Minibinder mutations against a Caldivirga sterol-binding domain protein

The target is a sterol-binding domain protein from Caldivirga. Its sequence, which may cover just one domain, is: MDLRYLSMSTSNDPYALIEAKVKEAEKLLSNVKGVKVFQFKGNDYEPFYVMVNNGSLTINKGIHSNPTLTIQVSGDVLAKLLNGQMDPVQAYLSGLIRLSGDLMEAMTLVSLITH

The binder is a helical miniprotein of 68 residues that starts as: SEIEEAIDFLEDVLDNDSVDELSDEDFAYLQREFRRYQKELERDPDDPEVRIFFKKFFKLLRRLRKRQ

Here is the predicted structure of the unmutated complex.
Amino acid sequence: MDLRYLSMSTSNDPYALIEAKVKEAEKLLSNVKGVKVFQFKGNDYEPFYVMVNNGSLTINKGIHSNPTLTIQVSGDVLAKLLNGQMDPVQAYLSGLIRLSGDLMEAMTLVSLITH
Amino acid sequence: SEIEEAIDFLEDVLDNDSVDELSDEDFAYLQREFRRYQKELERDPDDPEVRIFFKKFFKLLRRLRKRQ
């Protein structure tokens, strides 16, 4: 294991920040039906995805073969979004976020990020 | 133009508070327009009509979330 990688697992690590949000969000999203996969990709962190399975949330490193929604965003921007330091609509309009897939599921993503 | 029609559609739904009346075909239409204008936003991030479309689209999504 790379010790520099462990040092990068501080409070601004996108994976660690999302992992904390998954635990908080599970109660809020407990009534979400079906299977949803939110894939996060950036050039400065290892890709990971959040799976919502009938309200149960898990986080997994890697790239899912068939994500519901893919979010392309840098680790710095994702950290600011999760800490409430950046408005997601303004970030999207500034070209900092790219979305692909089932865009109606963006409401679930917003709940994960901004609750 | 096509973008003006999409903006007018979004404005009508938002102004009349009729988000609960949207059909599956309306959602399919909006998703097609979103994908088209995401490409245009990448080509010209300062296009004012494209930015208006996205502001209204995300306002629609927020209202749909509140209705659930």

The site on the target is largely hydrophobic, with V89, Y92 and L93 on one helix and L103, M104, M107 and S111 on another. A strand between them supplies R98 and L99. The binder faces this surface with its second and third helices.

All structures and binding effects described here are computed predictions, not measurements. Each mutant is built from and compared with the reference, the best design so far. Mutations are always in the binder, and they carry forward only when the mutant becomes the reference.

Mutant 1. The mutations are F to K at position 27, K to R at 55 and L to I at 64. F27 lies against target M104 and K55 against target L93, while L64 has no lasting contact. Where these are made, predicted affinity slips. K27 still meets target M104 and I64 reaches target M107, but R55 leaves target L93 and only grazes V89. Binder R51 also loses its hydrogen bond to the target L93 backbone, so a looser hold there may be the cost.

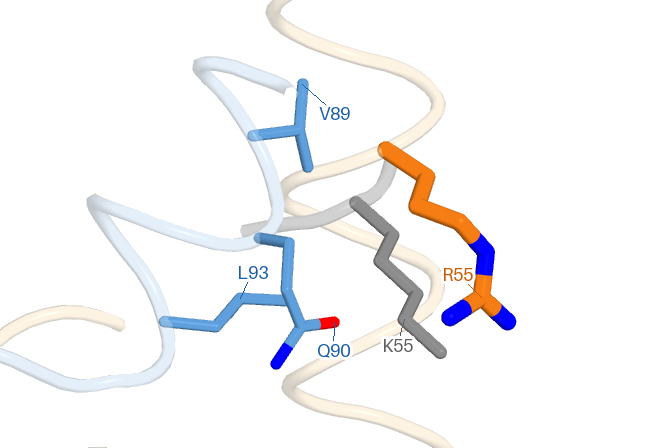
K to R at position 55 near target V89, Q90 and L93, with the old side chain gray, the new one orange and target residues blue. The close-ups each come from a single predicted structure, whose polar contacts are dashed; the text counts only contacts that most of the models share.

Mutant 2. E to A at position 42 comes with R to Q at 65. E42 forms a salt bridge with target R98, and R65 rests on target M107. Relative to the reference, the pair is likely detrimental to binding. A42 makes no stable contact, and Q65 trades target M107 for a hydrogen bond to S111. The lost charge pair is a plausible cause, though neither mutation is tested alone.

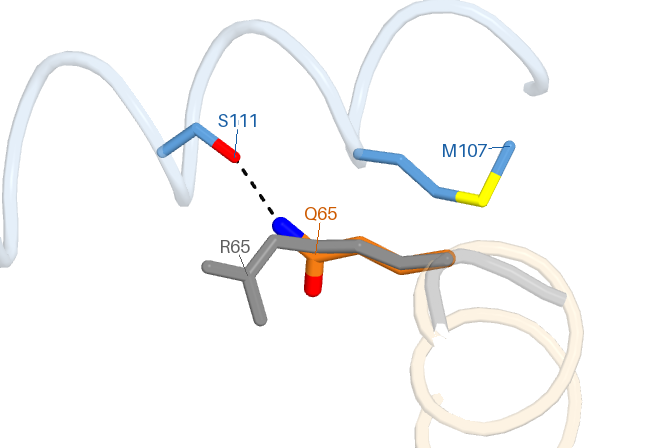
R to Q at position 65, with target M107 and S111.

Mutant 3. This combines Q to S at position 31 and F to K at 58. Q31 hydrogen-bonds to the backbone of target L103 and touches M104, while F58 covers target V89 and Y92. If both are made, binding is likely to be much poorer. The mutant cannot be placed reliably on the target. Serine is probably too short for the backbone bond, and lysine would bring a charge onto a hydrophobic patch.

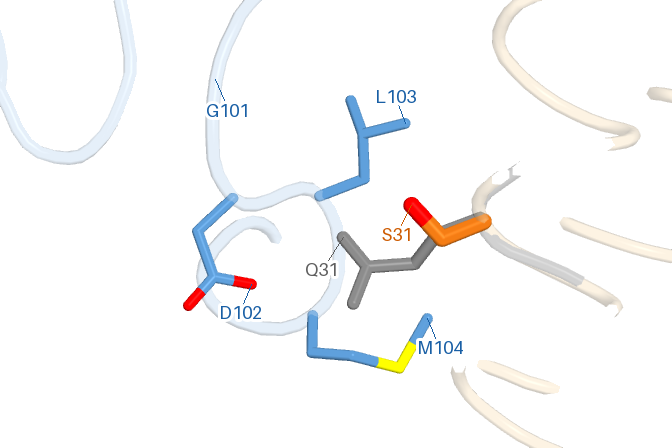
Q to S at position 31, overlaid on the reference pose, with target G101, D102, L103 and M104.

Mutant 4. The mutations are A to D at position 28, E to A at 49 and R to Y at 65. Only R65 touches the target, at M107. The predicted binding outlook is positive, and this mutant becomes the reference. Y65 lies across target M107 and T108 and hydrogen-bonds to S111, its ring and hydroxyl suiting a partly polar surface. It is the likeliest contributor, although D28 and A49 could act without touching the target.

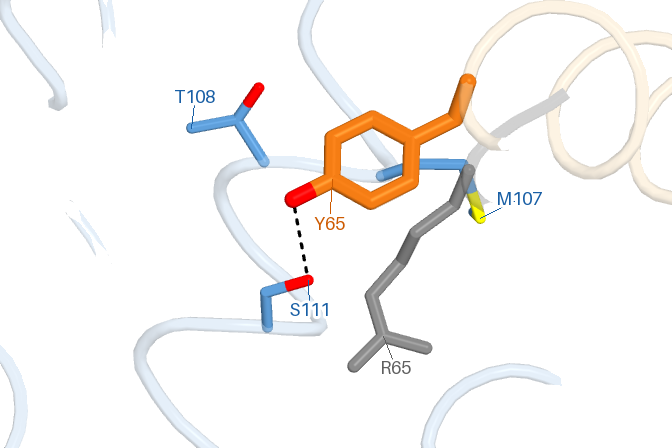
R to Y at position 65, with target M107, T108 and S111.

Mutant 5. F to Q at position 34 comes with K to M at 55. F34 sits among target Y92, L99 and L103, and K55 touches target L93. In predicted binding, the advantage goes to the reference. M55 keeps its contact, but Q34 retains only target L103, the binder shifts, and binder Q31 loses its backbone hydrogen bond. A polar amide probably fills this hydrophobic space less well than a ring.

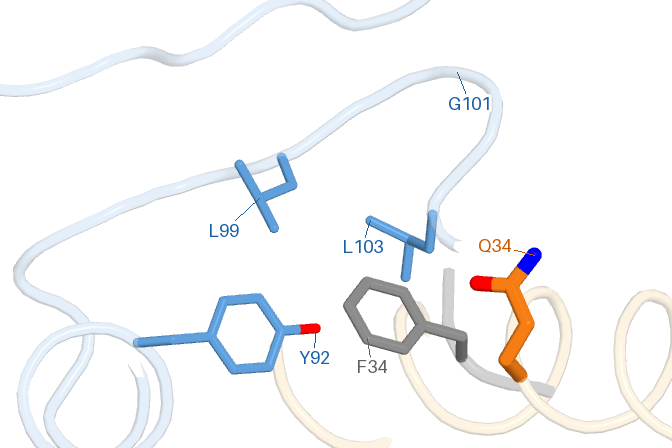
F to Q at position 34, with target Y92, L99, G101 and L103.

Mutant 6. This combines E to I at position 42 and L to R at 64. In the reference, E42 pairs with target R98 and L64 rests on target M104. With these mutations, modelled affinity falls steeply. I42 touches target R98 but cannot balance its charge, and R64 only brushes target M104. Losing a salt bridge and a hydrophobic contact together may explain the size of the drop.

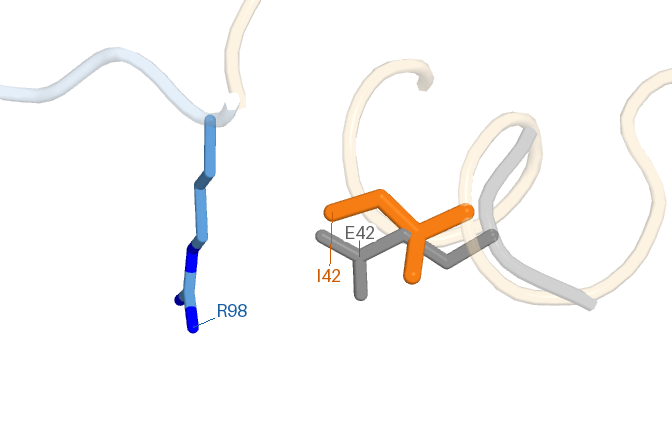
E to I at position 42, with target R98.

Mutant 7. The mutations are F to L at position 54 and Y back to R at 65. F54 contacts target Y92 and L93, and Y65 spans target M107, T108 and S111. The pair is likely very detrimental to binding. L54 keeps both partners, whereas R65 keeps only target M107. Binder Q31 and F34 also lose contacts with target L103 and L99 respectively, suggesting that removing both rings loosens the wider interface.

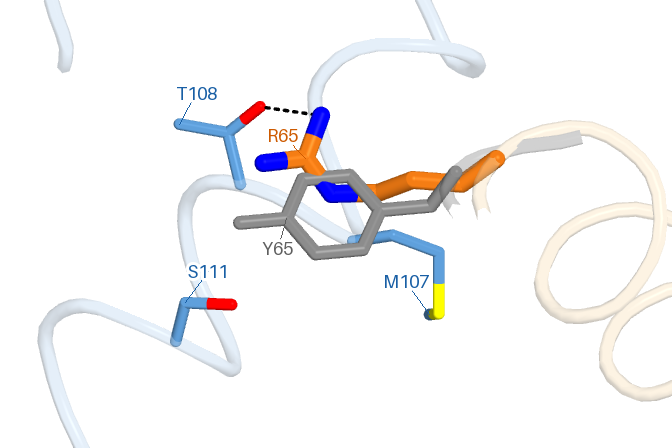
Y to R at position 65, with target M107, T108 and S111.

Mutant 8. L to E at position 41 comes with R to P at 62. L41 lies against target Y92 and L93, and R62 against target M107. If these are made, binding is expected to be far poorer. No dependable bound arrangement emerges. Glutamate would put a charge on a nonpolar surface and proline could disrupt the third helix, so either might be responsible.

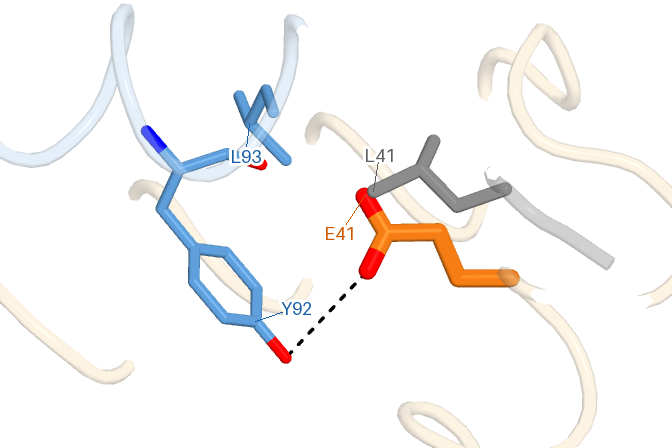
L to E at position 41, with target Y92 and L93.

Mutant 9. This combines L to D at position 41, F to I at 54 and R to Y at 62. L41 and F54 share target Y92 and L93, while R62 meets target M107. The predicted binding outlook is strongly negative. The binder's placement is too uncertain to assign contacts. A short acid beside a smaller, branched side chain probably covers target Y92 and L93 poorly, and the part played by Y62 is unknown.

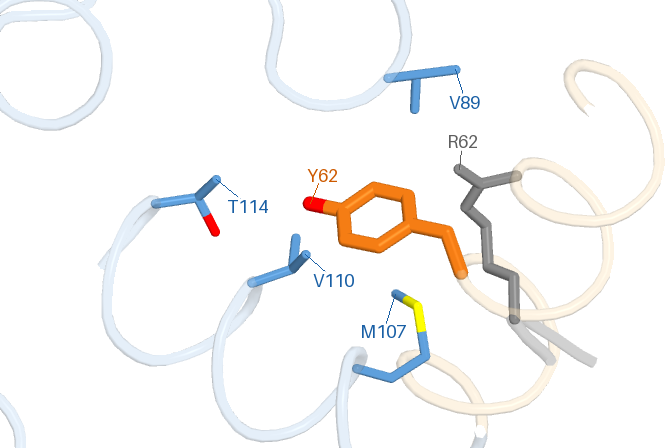
R to Y at position 62, with target V89, M107, V110 and T114.

Mutant 10. The mutations are E to K at position 42 and L to Y at 61. E42 pairs with target R98, and L61 touches target L103. The reference holds a large advantage in computed binding. K42 loses contact with target R98, as expected of like charges. Y61 lies on target M104 and M107, where its bulk may account for binder F27 and Q31 losing their hold on target M104 and L103.

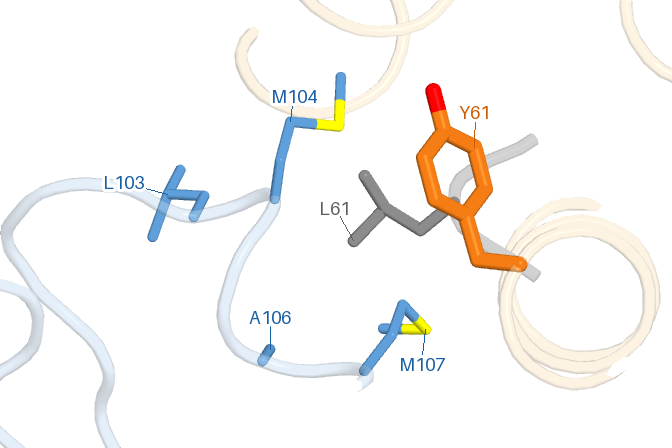
L to Y at position 61, with target L103, M104, A106 and M107.

Mutant 11. L to I at position 41 comes with F to V at 58. L41 contacts target Y92 and L93, and F58 contacts target Y92 and L99. Where both are made, predicted affinity drops sharply. The mutant finds no convincing position on the target. Both replacements are hydrophobic, so size and shape appear to matter too, and their beta branching may also weaken the helices.

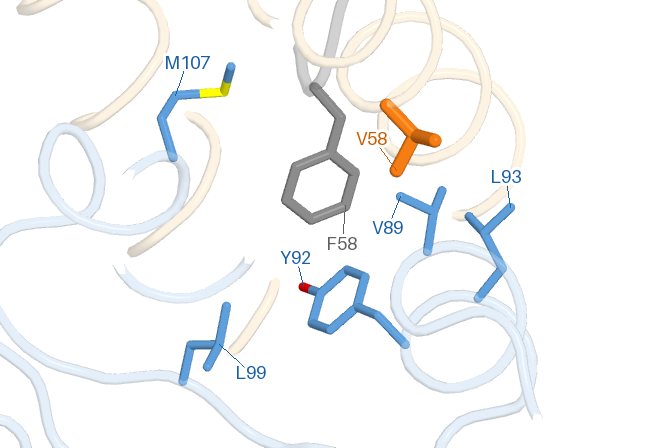
F to V at position 58, with target V89, Y92, L93, L99 and M107.

Mutant 12. This combines P to W at position 45, R to V at 51 and F to I at 58. P45, in a loop, grazes target L93, whose backbone accepts a hydrogen bond from R51. F58 lies on target Y92 and L99. The set is likely to harm binding greatly. The binder docks differently, with W45 and V51 on target L93 and I58 on target M107, V110 and S111. The lost ring and hydrogen bond may have anchored the earlier orientation.

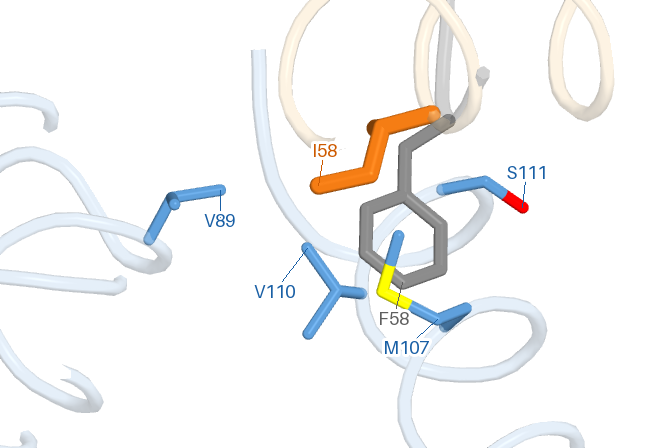
F to I at position 58, with the reference overlaid on the new pose, beside target V89, M107, V110 and S111.

Mutant 13. The mutations are K to D at position 39 and P to L at 45. K39 has no regular partner, and P45 only skims target L93. If these are made, binding is likely to be better, and this mutant becomes the reference. D39 adds a second salt bridge to target R98, and L45 settles against target S94. Both the charge match and the added loop contact could contribute.

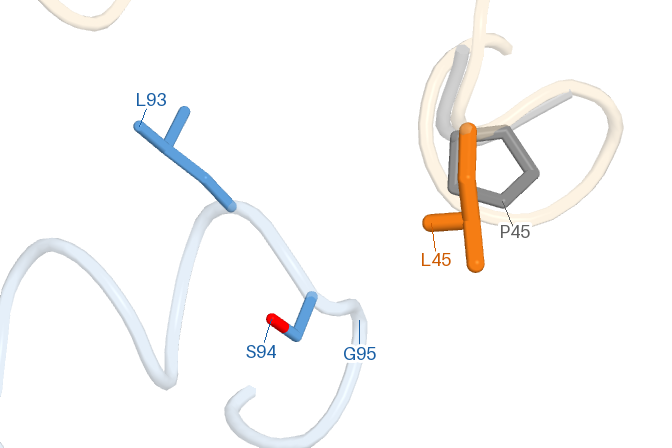
P to L at position 45, with target L93, S94 and G95.

Mutant 14. F to L at position 27 comes with F to G at 54 and L to A at 61. F27 touches target M104, F54 target Y92 and L93, and L61 target L103 and M107. The computed binding outlook is very negative. No reliable complex is obtained. All three side chains shrink, which probably strips away hydrophobic packing, and glycine may destabilize the third helix.

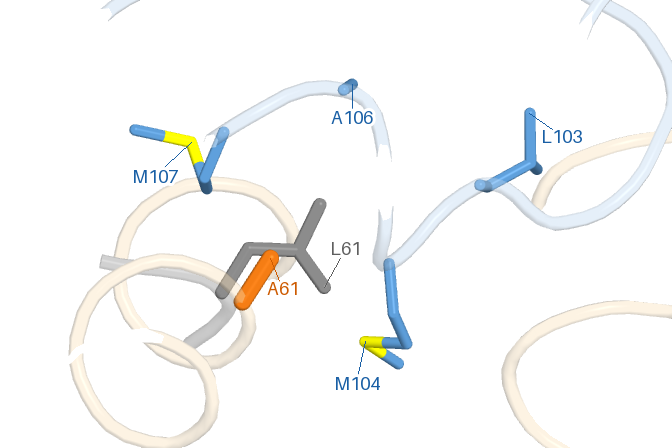
L to A at position 61, with target L103, M104, A106 and M107.

Mutant 15. This combines F to K at position 27, I to R at 52 and L to I at 64. F27 and L64 both meet target M104, while I52 makes no persistent contact. The predicted binding advantage goes to the mutant, now the reference. K27 stays on target M104, joined by binder Q31 and L61, while I64 hardly reaches it and R52 has no partner. Some packing on target L103 and T108 is lost, so the contacts do not clearly explain the gain. Mutant 1 shares K27 and I64, which casts suspicion on its R55, although the backgrounds differ.

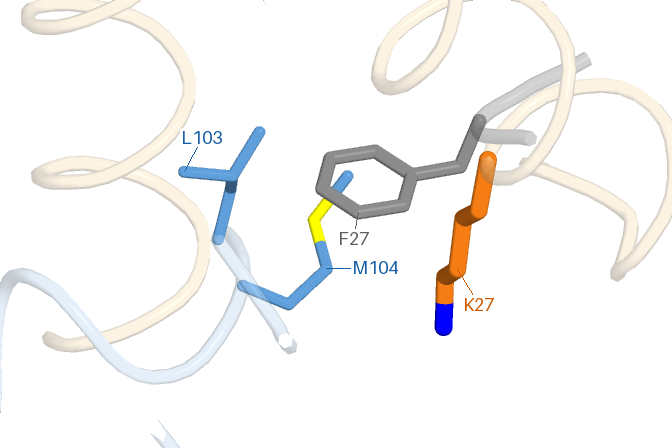
F to K at position 27, with target L103 and M104.

Mutant 16. The mutations are V to L at position 50 and R to N at 67, both in the third helix and neither in steady contact with the target. Where they are made, predicted affinity climbs, and this mutant becomes the reference. The new residues also stay off the target, but binder F58 gains contact with target L99. The effect may be indirect, perhaps through leucine's greater preference for helices.

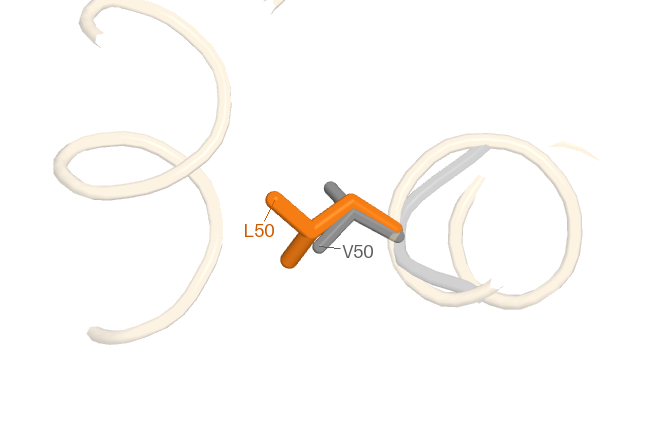
V to L at position 50, with no target residue near enough to draw.

Mutant 17. F to P at position 34 comes with R to F at 51. F34 contacts target Y92, L99 and L103, while R51 touches target L93 and hydrogen-bonds to its backbone. The pair is likely to be severely detrimental to binding. The bound position becomes uncertain. Proline probably distorts the second helix as well as removing a central ring, and the F51 side chain cannot donate the hydrogen bond.

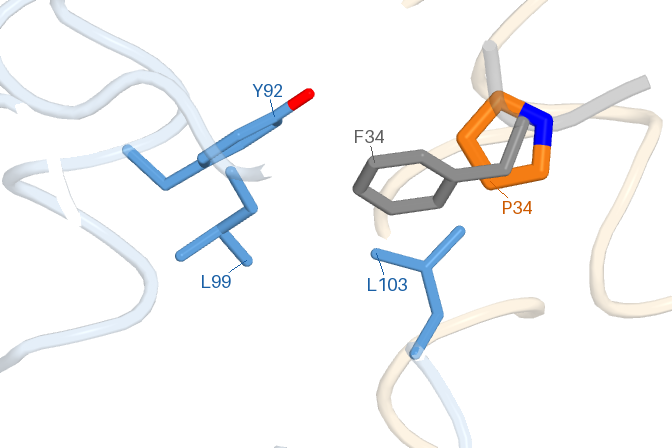
F to P at position 34, overlaid on the reference pose, with target Y92, L99 and L103.

Mutant 18. L to P at position 45 and Y to R at 65 restore two starting residues. L45 touches target S94, and Y65 meets target M107 and hydrogen-bonds to S111. If both are made, binding is likely to be poorer. P45 loses contact, R65 keeps only target M107, and binder L61 comes off that methionine. These losses plausibly explain the decline. The larger drop in mutant 7 hints that its L54 carries a separate cost.

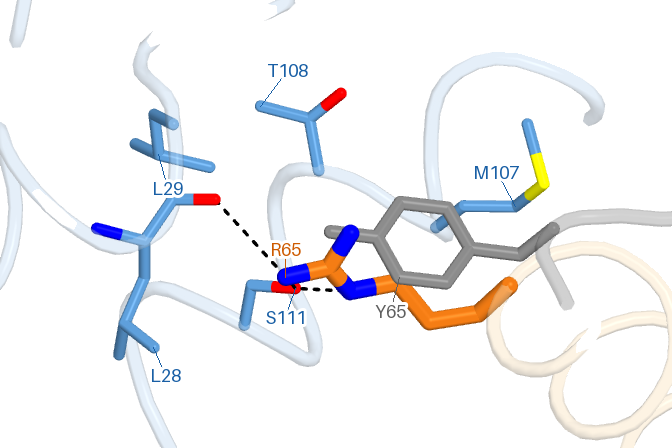
Y to R at position 65, with target L28, L29, M107, T108 and S111.

The best design is mutant 16, which has a confidently modelled interface and is predicted to bind far better than the start. It carries K27, D28, D39, L45, A49, L50, R52, I64, Y65 and N67.

Final sequence: SEIEEAIDFLEDVLDNDSVDELSDEDKDYLQREFRRYQDELERDLDDPALRRFFKKFFKLLRRIYKNQ

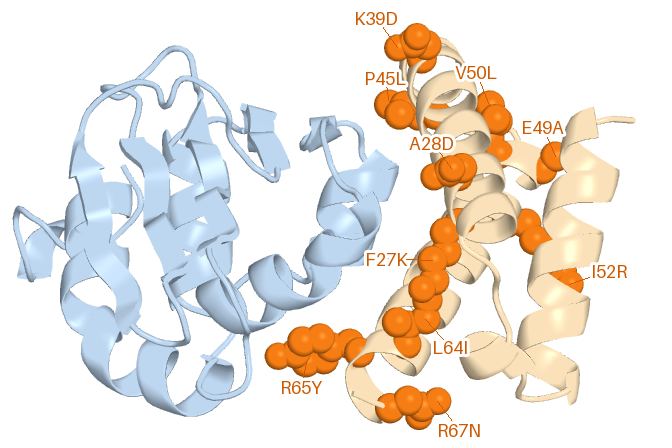
The final complex, with the target pale blue, the binder pale orange and side chains that differ from the start as orange spheres.

The predictions favor a binder with a large, well-fitted hydrophobic center: phenylalanines at 34, 54 and 58 and leucine at 41 around target Y92, with leucine at 61 against target M104 and M107. Around it they favor hydrogen-bond donors for the target backbone (binder Q31, Q38 and R51), acids at 39 and 42 for target R98, leucine at 45 beside target S94, and tyrosine at 65 to reach both target M107 and S111. Binder positions 27 and 64 appear more tolerant.

The predictions disfavor charged, polar, smaller or beta-branched replacements in the hydrophobic center, proline or glycine within the contacting helices, and loss of the acid at 42. Because every mutant carries several mutations, each single-position preference remains an inference.